An antibody Fv against an acyl carrier protein

The target was an acyl carrier protein from Streptosporangiales, possibly one domain of a longer chain. The site was a largely helical surface with an acidic side, a patch rich in arginine and glutamine, and neighbouring loops that exposed a methionine and a histidine. Every structure and every effect on binding described here was computed, and none was measured.

Target sequence: MTISLNDMVEIWREVLMVDDVGPRSDFFDLGGHSLTATRIVQRVEQACGVRLPVSAVHDHPTPEALTALLGTPRFTGR

Starting antibody: VH: QVQLVQSGAEVKKPGSSVKVSCEASGVTFDSDTVSWVRQAPGQGLEWMGGILPIPGRTNYAQKFQGRVTITADGLTSTVYMELSRLRSEDTAVYFCARESYDDDPAPFGMDIWGQGTMVTVSA VL: DIQMTQSPSSLSASVGDRVTITCRASQSILRTLNWYQQKPGKAPSLLIFSASNLQSGVPSRFSGSGSGTDFTLTISSLQPEDFATYYCQQTFRSPYTFGQGTKVEIK

Folding the sequences together gives this model.
């Protein structure tokens, strides 16, 4: 089970409570911090069953980048 | 151990405003989203809006946009909901509720509810 | 806004019956669906979160299933304390809308 880029954008909008989120919006520019990064990871797990480390949001700080990470072999199981 | 205690019942005239408080006890307030939900007599639940206390961002249902204001005071661990330009159809029980993030997995549901505040709007 | 439609609006059942309540979203909400129980004069209480996860302290006779647009709450063997109104709620996108409710009454 995977989530789309549009679903990821919605997760970010809801967790950060920011209406204007796009595929390339930067997590830190939107006012993200460690708690909201944790909430994003938890929402992704809720949606698709994949538990990302919280550092993934830090290292891939846009919806586009984080969605792309979910598509890599290490999170798809090959 | 977490409780949400709301202010008491209010009787208001049309055109006035009401401000309902929701005080958290037994836990830090700053990490959880708090929502306001109302229920008219004999009716279902209606989500009005919510607040993420840090950094104080709010979300409102379009139906209430321009009439509802949700604020938080971190010093007193209290969230407020103010509804203006009251009409008779605003007569309802108003609940505050929050998502707790203490659990793993997080419930992403309103697991802690206040007792409700009856607001009656009558001429 | 995402509309949530529950079915049925009410039902009558006997103690021991299997009860099924459905909830349909107007668009996909993935698994972001909660179920609440409410008794008269009380605040709602959370039963099920994320479509199928049982909240702590909720009896195992309650279960939830579904994803996308179609969701089900099941009570495997109805008990006297289960006569209440049940609501589904989506938390995918604000406003976090509820279904209209399903009243479960004693037959």
């Amino acid at each position: 089970m995977t989530i789309s880029l549009n679903d990821m954008v919605e997760i970010w909008r809801e967790v950060l409570m920011v209406d204007d989120v796009g595929p390339r919006s930067d997590f830190f520019d939107l006012g993200g911090h460690s708690l909201t990064a944790t909430r994003i990871v938890q929402r992704v797990e809720q949606a698709c069953g994949v538990r990302l480390p919280v550092s993934a949001v830090h290292d891939h700080p846009t919806p586009e980048a984080l969605t792309a990470l979910l598509g890599t072999p290490r999170f798809t199981g090959r | 151990q977490v409780q949400l205690v709301q202010s008491g019942a209010e009787v208001k005239k049309p055109g006035s405003s009401v401000k309902v408080s929701c005080e958290a006890s037994g836990v830090t307030f700053d990490s959880d989203t708090v929502s306001w939900v109302r229920q008219a007599p004999g009716q279902g639940l209606e989500w009005m809006g919510g607040i993420l206390p840090i950094p104080g961002r709010t979300n409102y249902a379009q139906k209430f946009q321009g009439r509802v204001t949700i604020t938080a005071d971190g010093l007193t661990s209290t969230v407020y909901m103010e509804l203006s330009r009251l009409r008779s159809e605003d007569t309802a029980v108003y609940f505050c509720a929050r998502e707790s993030y203490d659990d793993d997995p997080a419930p992403f549901g309103m697991d802690i509810w206040g007792q409700g505040t009856m607001v009656t709007v009558s001429a | 806004d995402i509309q949530m439609t529950q079915s049925p609006s009410s039902l009558s059942a006997s103690v021991g019956d299997r009860v099924t309540i459905t909830c349909r979203a107007s668009q996909s909400i993935l698994r972001t669906l909660n179920w609440y129980q409410q008794k008269p004069g009380k605040a709602p209480s959370l039963l099920i979160f994320s479509a199928s996860n049982l909240q702590s302290g909720v009896p195992s006779r309650f279960s939830g299933s579904g994803s996308g647009t179609d969701f089900t709450l099941t009570i495997s063997s109805l008990q006297p304390e289960d006569f209440a109104t049940y609501y589904c709620q989506q938390t995918f996108r604000s406003p976090y809308t509820f279904g209209q409710g399903t009243k479960v009454e004693i037959k």

Numbering runs sequentially along each chain rather than by an antibody convention. Antibody residues are marked heavy or light, and all others belong to the target. At the start, heavy CDR-H2 lay against the loop around Met17, and CDR-H3 covered Arg39, Gln42, Arg43 and Gln46 and reached Arg51. The light chain met Asp7, Glu10 and Glu14 as well as Arg43, Gln46 and Ala47. Each round edited the best design so far, called the incumbent, and was judged against it.

Round 1. Changing heavy proline 55 to aspartate, in CDR-H2, was predicted to be helpful. The proline had made no steady contact with the target, whereas the aspartate formed a hydrogen bond with His33. A carboxylate is a good partner for a histidine ring, and this bond probably explained the gain. Elsewhere, heavy Arg57 lost contact with Val18 and heavy Tyr101 lost its hydrogen bond to Arg39. The edited design became the incumbent.

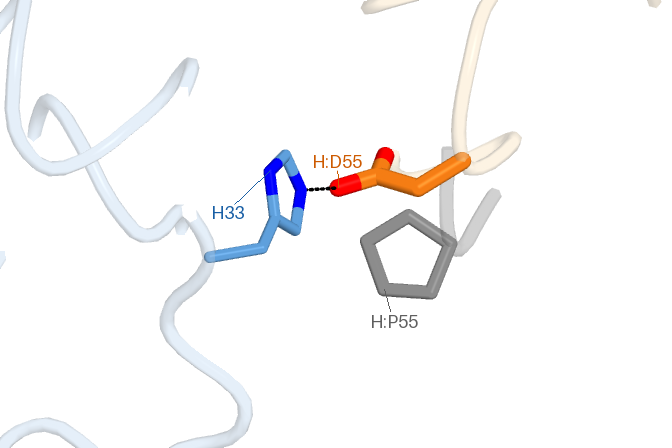
Heavy proline 55 to aspartate beside His33, with the old side chain gray, the new one orange and target residues blue. In every panel, a dashed line is a polar contact in that particular model; the text goes by what most predictions agree on, which may be fewer bonds.

Round 2. Heavy serine 31 to isoleucine, in CDR-H1, was predicted to be harmless but no improvement. The serine had made a backbone hydrogen bond to Arg39, while the isoleucine only grazed Arg39 and Leu35. The larger hydrophobic side chain apparently found little surface to bury, and the incumbent stayed.

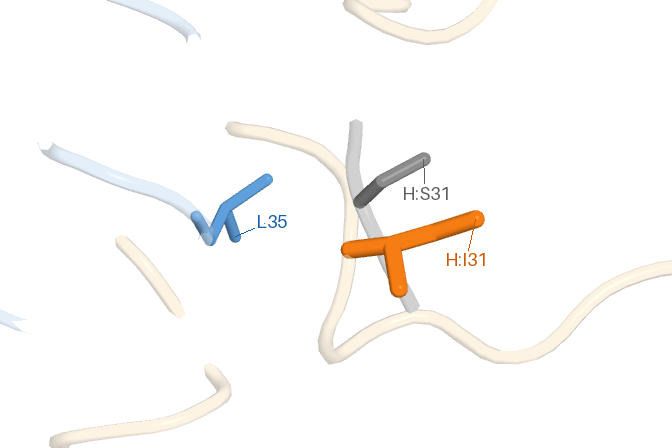
Heavy serine 31 to isoleucine, shown with target Leu35.

Round 3. Replacing heavy phenylalanine 108 with glutamate, in CDR-H3, was predicted to be harmful, and the edit was dropped. The ring had rested across Gln42, Arg43 and Gln46. Glutamate kept the last two but formed no salt bridge with the arginine. Light Ser50 also lost its hydrogen bond to Gln46, though light Arg93 gained contact with Glu10. Arginine and glutamine have greasy stems beneath their polar tips, and those stems probably suited a nonpolar cover better than a charge.

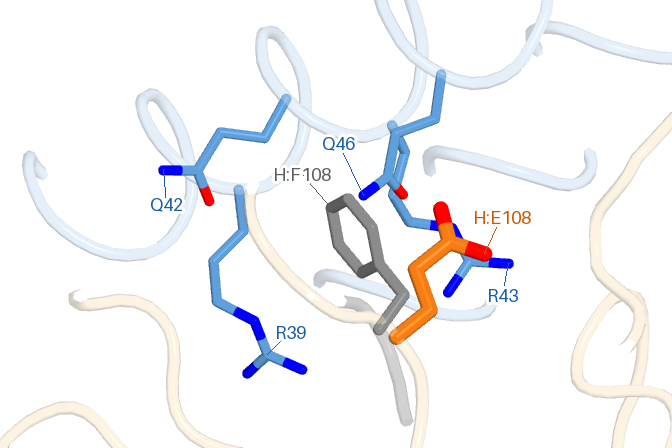
Heavy phenylalanine 108 to glutamate among target Arg39, Gln42, Arg43 and Gln46.

Round 4. Heavy phenylalanine 108 to leucine came out as harmless in the prediction, with no gain. Leucine lay against Gln42 and Gln46 but no longer reached Arg43. Set beside the glutamate result, this suggested that hydrophobic bulk mattered more here than an aromatic ring. Phenylalanine was retained.

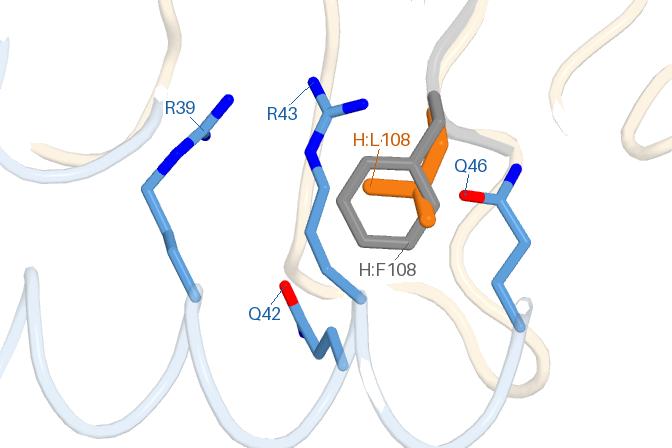
Heavy phenylalanine 108 to leucine, with target Arg39, Gln42, Arg43 and Gln46.

Round 5. Heavy alanine 106 to proline and light serine 94 to arginine were together predicted to be helpful. In CDR-H3, the proline touched Gln42 as the alanine had, and may have stiffened the loop. In CDR-L3, the serine had hydrogen-bonded to Glu14. The arginine instead formed a salt bridge with Glu14, bonded to its backbone, and lay along both Glu14 and Met17. The visible change was at light 94, but neither edit could be credited alone. Both entered the incumbent.

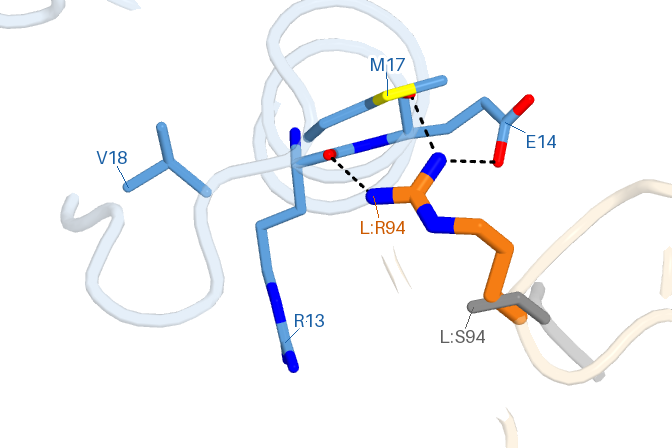
Light serine 94 to arginine near target Arg13, Glu14, Met17 and Val18.

Round 6. The prediction for heavy serine 31 to aspartate was neutral. In this incumbent the serine only brushed Leu35. Aspartate sat more closely against it and made a backbone hydrogen bond to Arg39, but its charge found no salt bridge. These contacts brought no evident benefit, so serine remained.

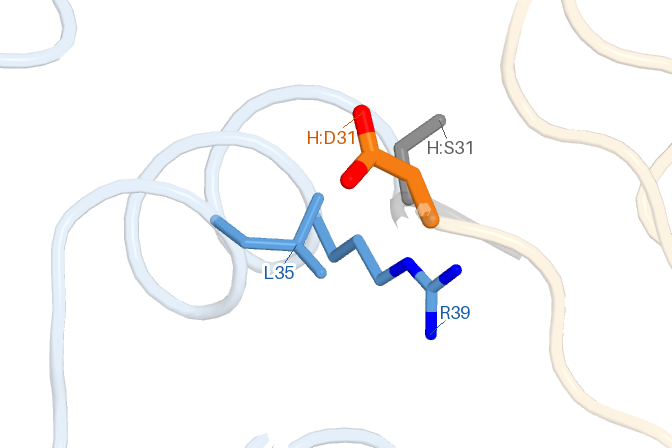
Heavy serine 31 to aspartate beside target Leu35 and Arg39.

Round 7. Heavy tyrosine 101 to aspartate, paired with light threonine 91 to asparagine, was predicted to be harmful. The CDR-H3 tyrosine had leaned on Arg39 and made a backbone hydrogen bond to Gln42, whereas the short aspartate hardly reached either, or Leu35. In CDR-L3, the threonine's hydrogen bond to Arg43 gave way to one from the asparagine's backbone. Heavy Arg57 also lost its bond to the Gly31 backbone, and gains elsewhere, including a salt bridge from light Arg94 to Asp19, did not compensate. Losing the ring was a plausible cause, although the edits were not separated. Both were discarded.

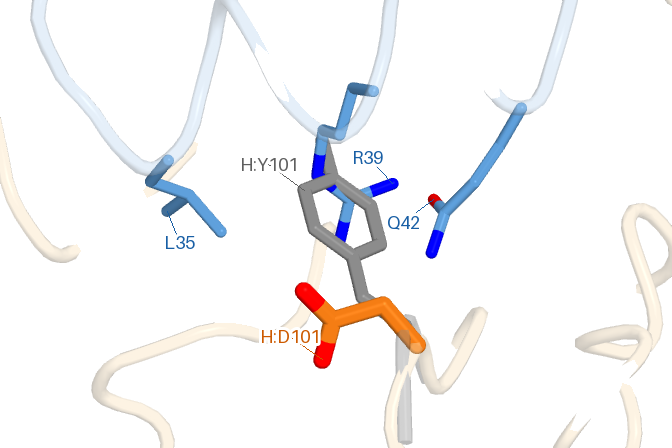
Heavy tyrosine 101 to aspartate, with target Leu35, Arg39 and Gln42.

Round 8. The combination of heavy aspartate 55 to glutamate and light tyrosine 96 to aspartate was predicted to be harmful. Glutamate preserved the hydrogen bond to His33 and also pressed against it. The CDR-L3 tyrosine, however, had both touched and hydrogen-bonded to Glu14, and its replacement put a negative charge close to that carboxylate. Repulsion was the likelier explanation, though neither edit was tested alone. Among other shifts, heavy Leu52 left Met17 and heavy Arg57 lost its bond to Gly31. The incumbent stood.

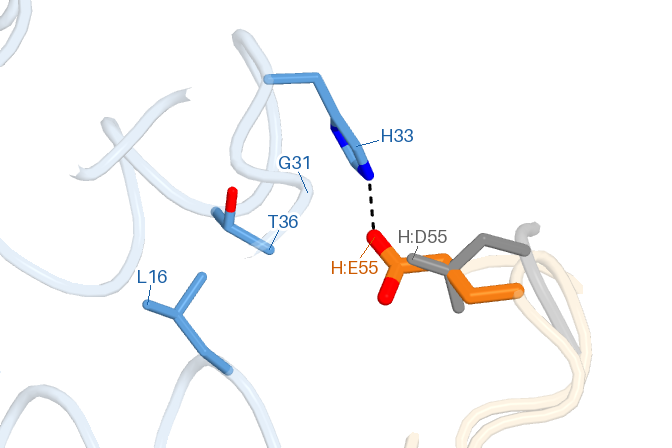
Heavy aspartate 55 to glutamate near target Leu16, Gly31, His33 and Thr36.

Round 9. Enlarging heavy leucine 52 to phenylalanine, in CDR-H2, was predicted to be harmless, without being helpful. Leucine had touched only Met17, while the ring also reached His33, Leu35, Thr36 and Arg39. Heavy Arg57, meanwhile, lost its hydrogen bond to the Gly31 backbone, which may have offset the extra packing. The edit was not kept.

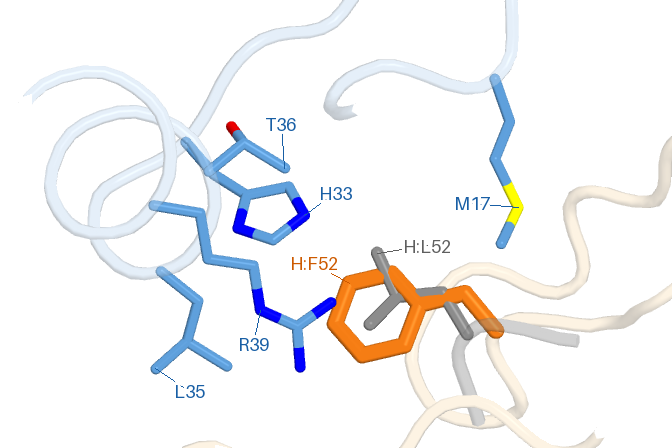
Heavy leucine 52 to phenylalanine among target Met17, His33, Leu35, Thr36 and Arg39.

Round 10. Light leucine 30 to valine, in CDR-L1, was predicted to be harmful. Leucine had rested against Asp7, whereas the shorter valine touched Ala47 instead. Leucine's length and shape probably fitted this edge of the site better, and it stayed in place.

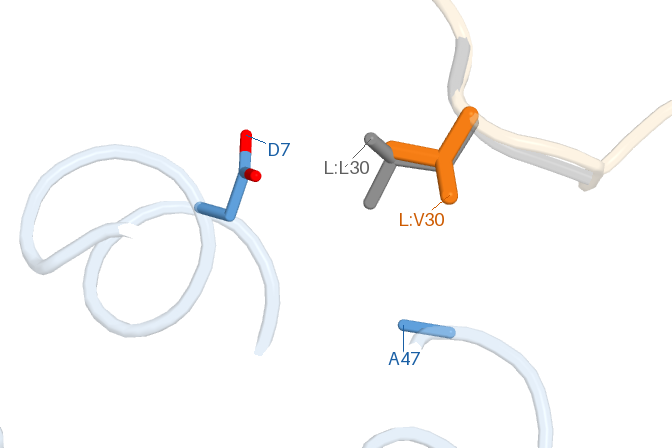
Light leucine 30 to valine, shown with target Asp7 and Ala47.

Round 11. With heavy serine 31 to arginine, the predicted effect was neutral. The serine's faint contact with Leu35 was exchanged for a backbone hydrogen bond to Arg39, which did not call on the long side chain. Hydrophobic, acidic and basic replacements had all made little difference, suggesting that this position contributed little. The incumbent was unchanged.

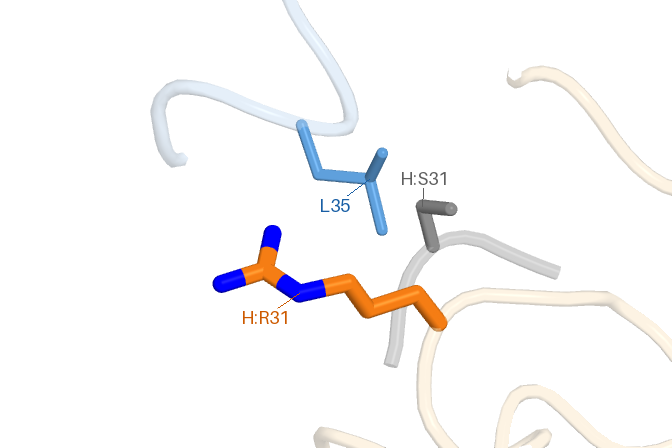
Heavy serine 31 to arginine near target Leu35.

Round 12. Turning light leucine 30 to arginine was predicted to be harmful and was rejected. The arginine traded leucine's packing against Asp7 for a salt bridge, and added a hydrogen bond to the Ala47 backbone. However, light Thr91 lost its hydrogen bond to Arg43. Exposed salt bridges often yield little because water competes for both partners. As with valine, giving up leucine's fit may have been the real cost.

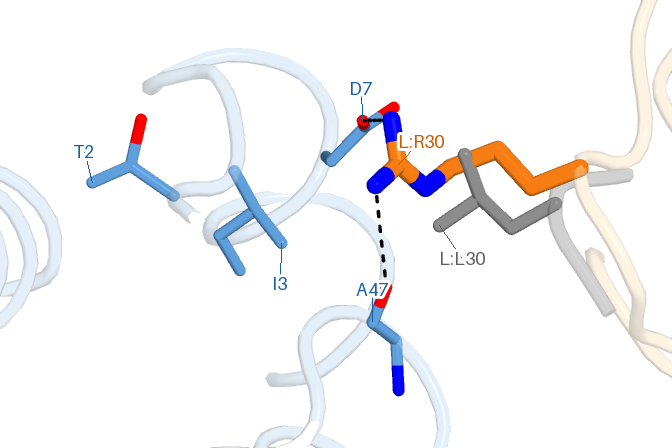
Light leucine 30 to arginine, with target Thr2, Ile3, Asp7 and Ala47.

Round 13. Light arginine 94 to leucine was predicted to be helpful. Leucine gave up the salt bridge and the bond to the Glu14 backbone, yet stayed in contact with Glu14 and Met17. Heavy Asn59 moved against Met17 as heavy Leu52 drew away. The useful part of the arginine may therefore have been its nonpolar stem, and leucine offered similar cover without a charge to strip of water. This design became the incumbent.

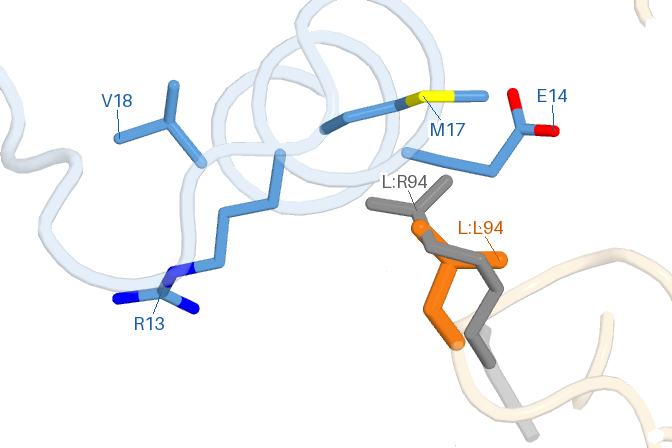
Light arginine 94 to leucine beside target Arg13, Glu14, Met17 and Val18.

Round 14. Heavy phenylalanine 108 to tyrosine was predicted to be harmless, with no advantage. Both rings spanned Arg39, Gln42, Arg43 and Gln46. Tyrosine added a hydrogen bond to the Gln42 backbone, and heavy Ser31 settled against Leu35. The new bond probably did little more than replace one to water, and phenylalanine was kept.

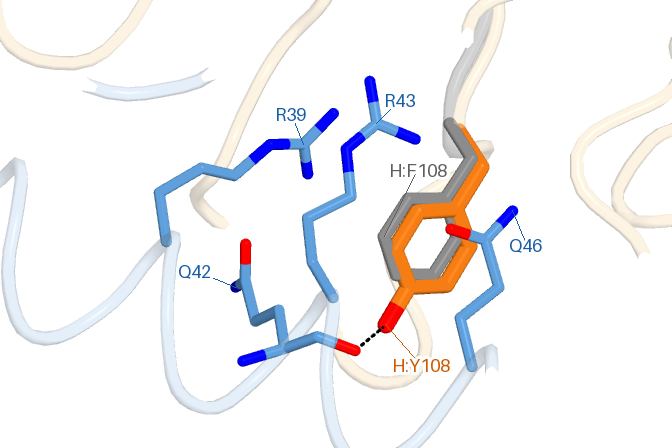
Heavy phenylalanine 108 to tyrosine among target Arg39, Gln42, Arg43 and Gln46.

Round 15. Heavy glycine 50 to glutamate, in CDR-H2, was predicted to be very harmful. Glycine had only skimmed Met17, whereas glutamate pressed against it. Contacts shifted across the interface: heavy Arg57 lost its bond to Gly31, heavy Phe108 left Arg43, and light Leu30 left Asp7. Several new contacts, including a hydrogen bond from heavy Thr33 to Arg39, did not make up the difference. A bulky, charged group had probably been forced into a tight space beside the methionine, shifting the whole fit. The edit was discarded.

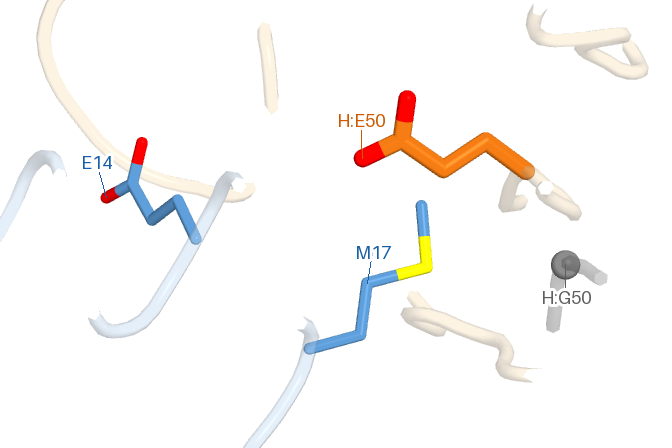
Heavy glycine 50 to glutamate near target Glu14 and Met17.

The best design overall was the incumbent from round 13, which carried heavy Asp55, heavy Pro106 and light Leu94. It was predicted to be far better than the start, and its interface was modelled with confidence.

Final antibody: VH: QVQLVQSGAEVKKPGSSVKVSCEASGVTFDSDTVSWVRQAPGQGLEWMGGILPIDGRTNYAQKFQGRVTITADGLTSTVYMELSRLRSEDTAVYFCARESYDDDPPPFGMDIWGQGTMVTVSA VL: DIQMTQSPSSLSASVGDRVTITCRASQSILRTLNWYQQKPGKAPSLLIFSASNLQSGVPSRFSGSGSGTDFTLTISSLQPEDFATYYCQQTFRLPYTFGQGTKVEIK

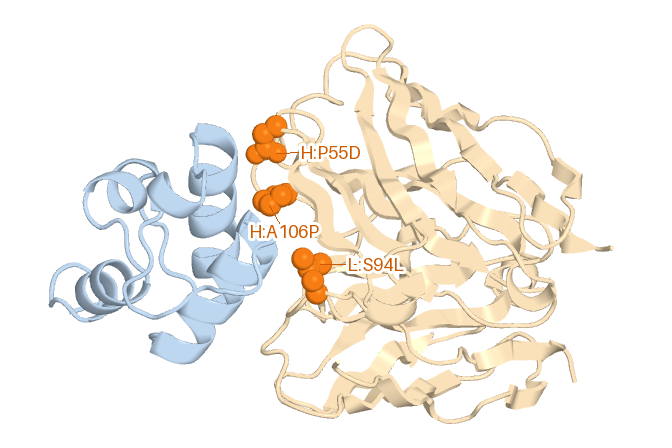
The final complex, with the target pale blue, the antibody pale orange and side chains that differ from the start as orange spheres.

The predictions favored nonpolar cover for the target's long side chains, with polar partners at selected points. Around Glu14 and Met17, they favored leucine at light 94, alongside the hydrogen-bonding tyrosine at light 96. The patch from Arg39 to Gln46 suited a large uncharged residue at heavy 108, whether phenylalanine, leucine or tyrosine, and probably the ring at heavy 101. His33 suited an aspartate at heavy 55, and the Asp7 edge suited leucine at light 30. Heavy Pro106 lay against Gln42, though its own contribution was never isolated.

The final model also held salt bridges from heavy Glu99 to Arg39 and from heavy Asp104 to Arg51, and hydrogen bonds from heavy Arg57 to the target's loop backbone, none of them tested by direct edits. Heavy 31 tolerated every replacement tried, and heavy 52 had room for a ring. The predictions argued against glutamate at heavy 108, valine or arginine at light 30, and probably aspartate at heavy 101 or light 96. Most strongly, they argued against replacing heavy Gly50 with a bulky acid beside Met17.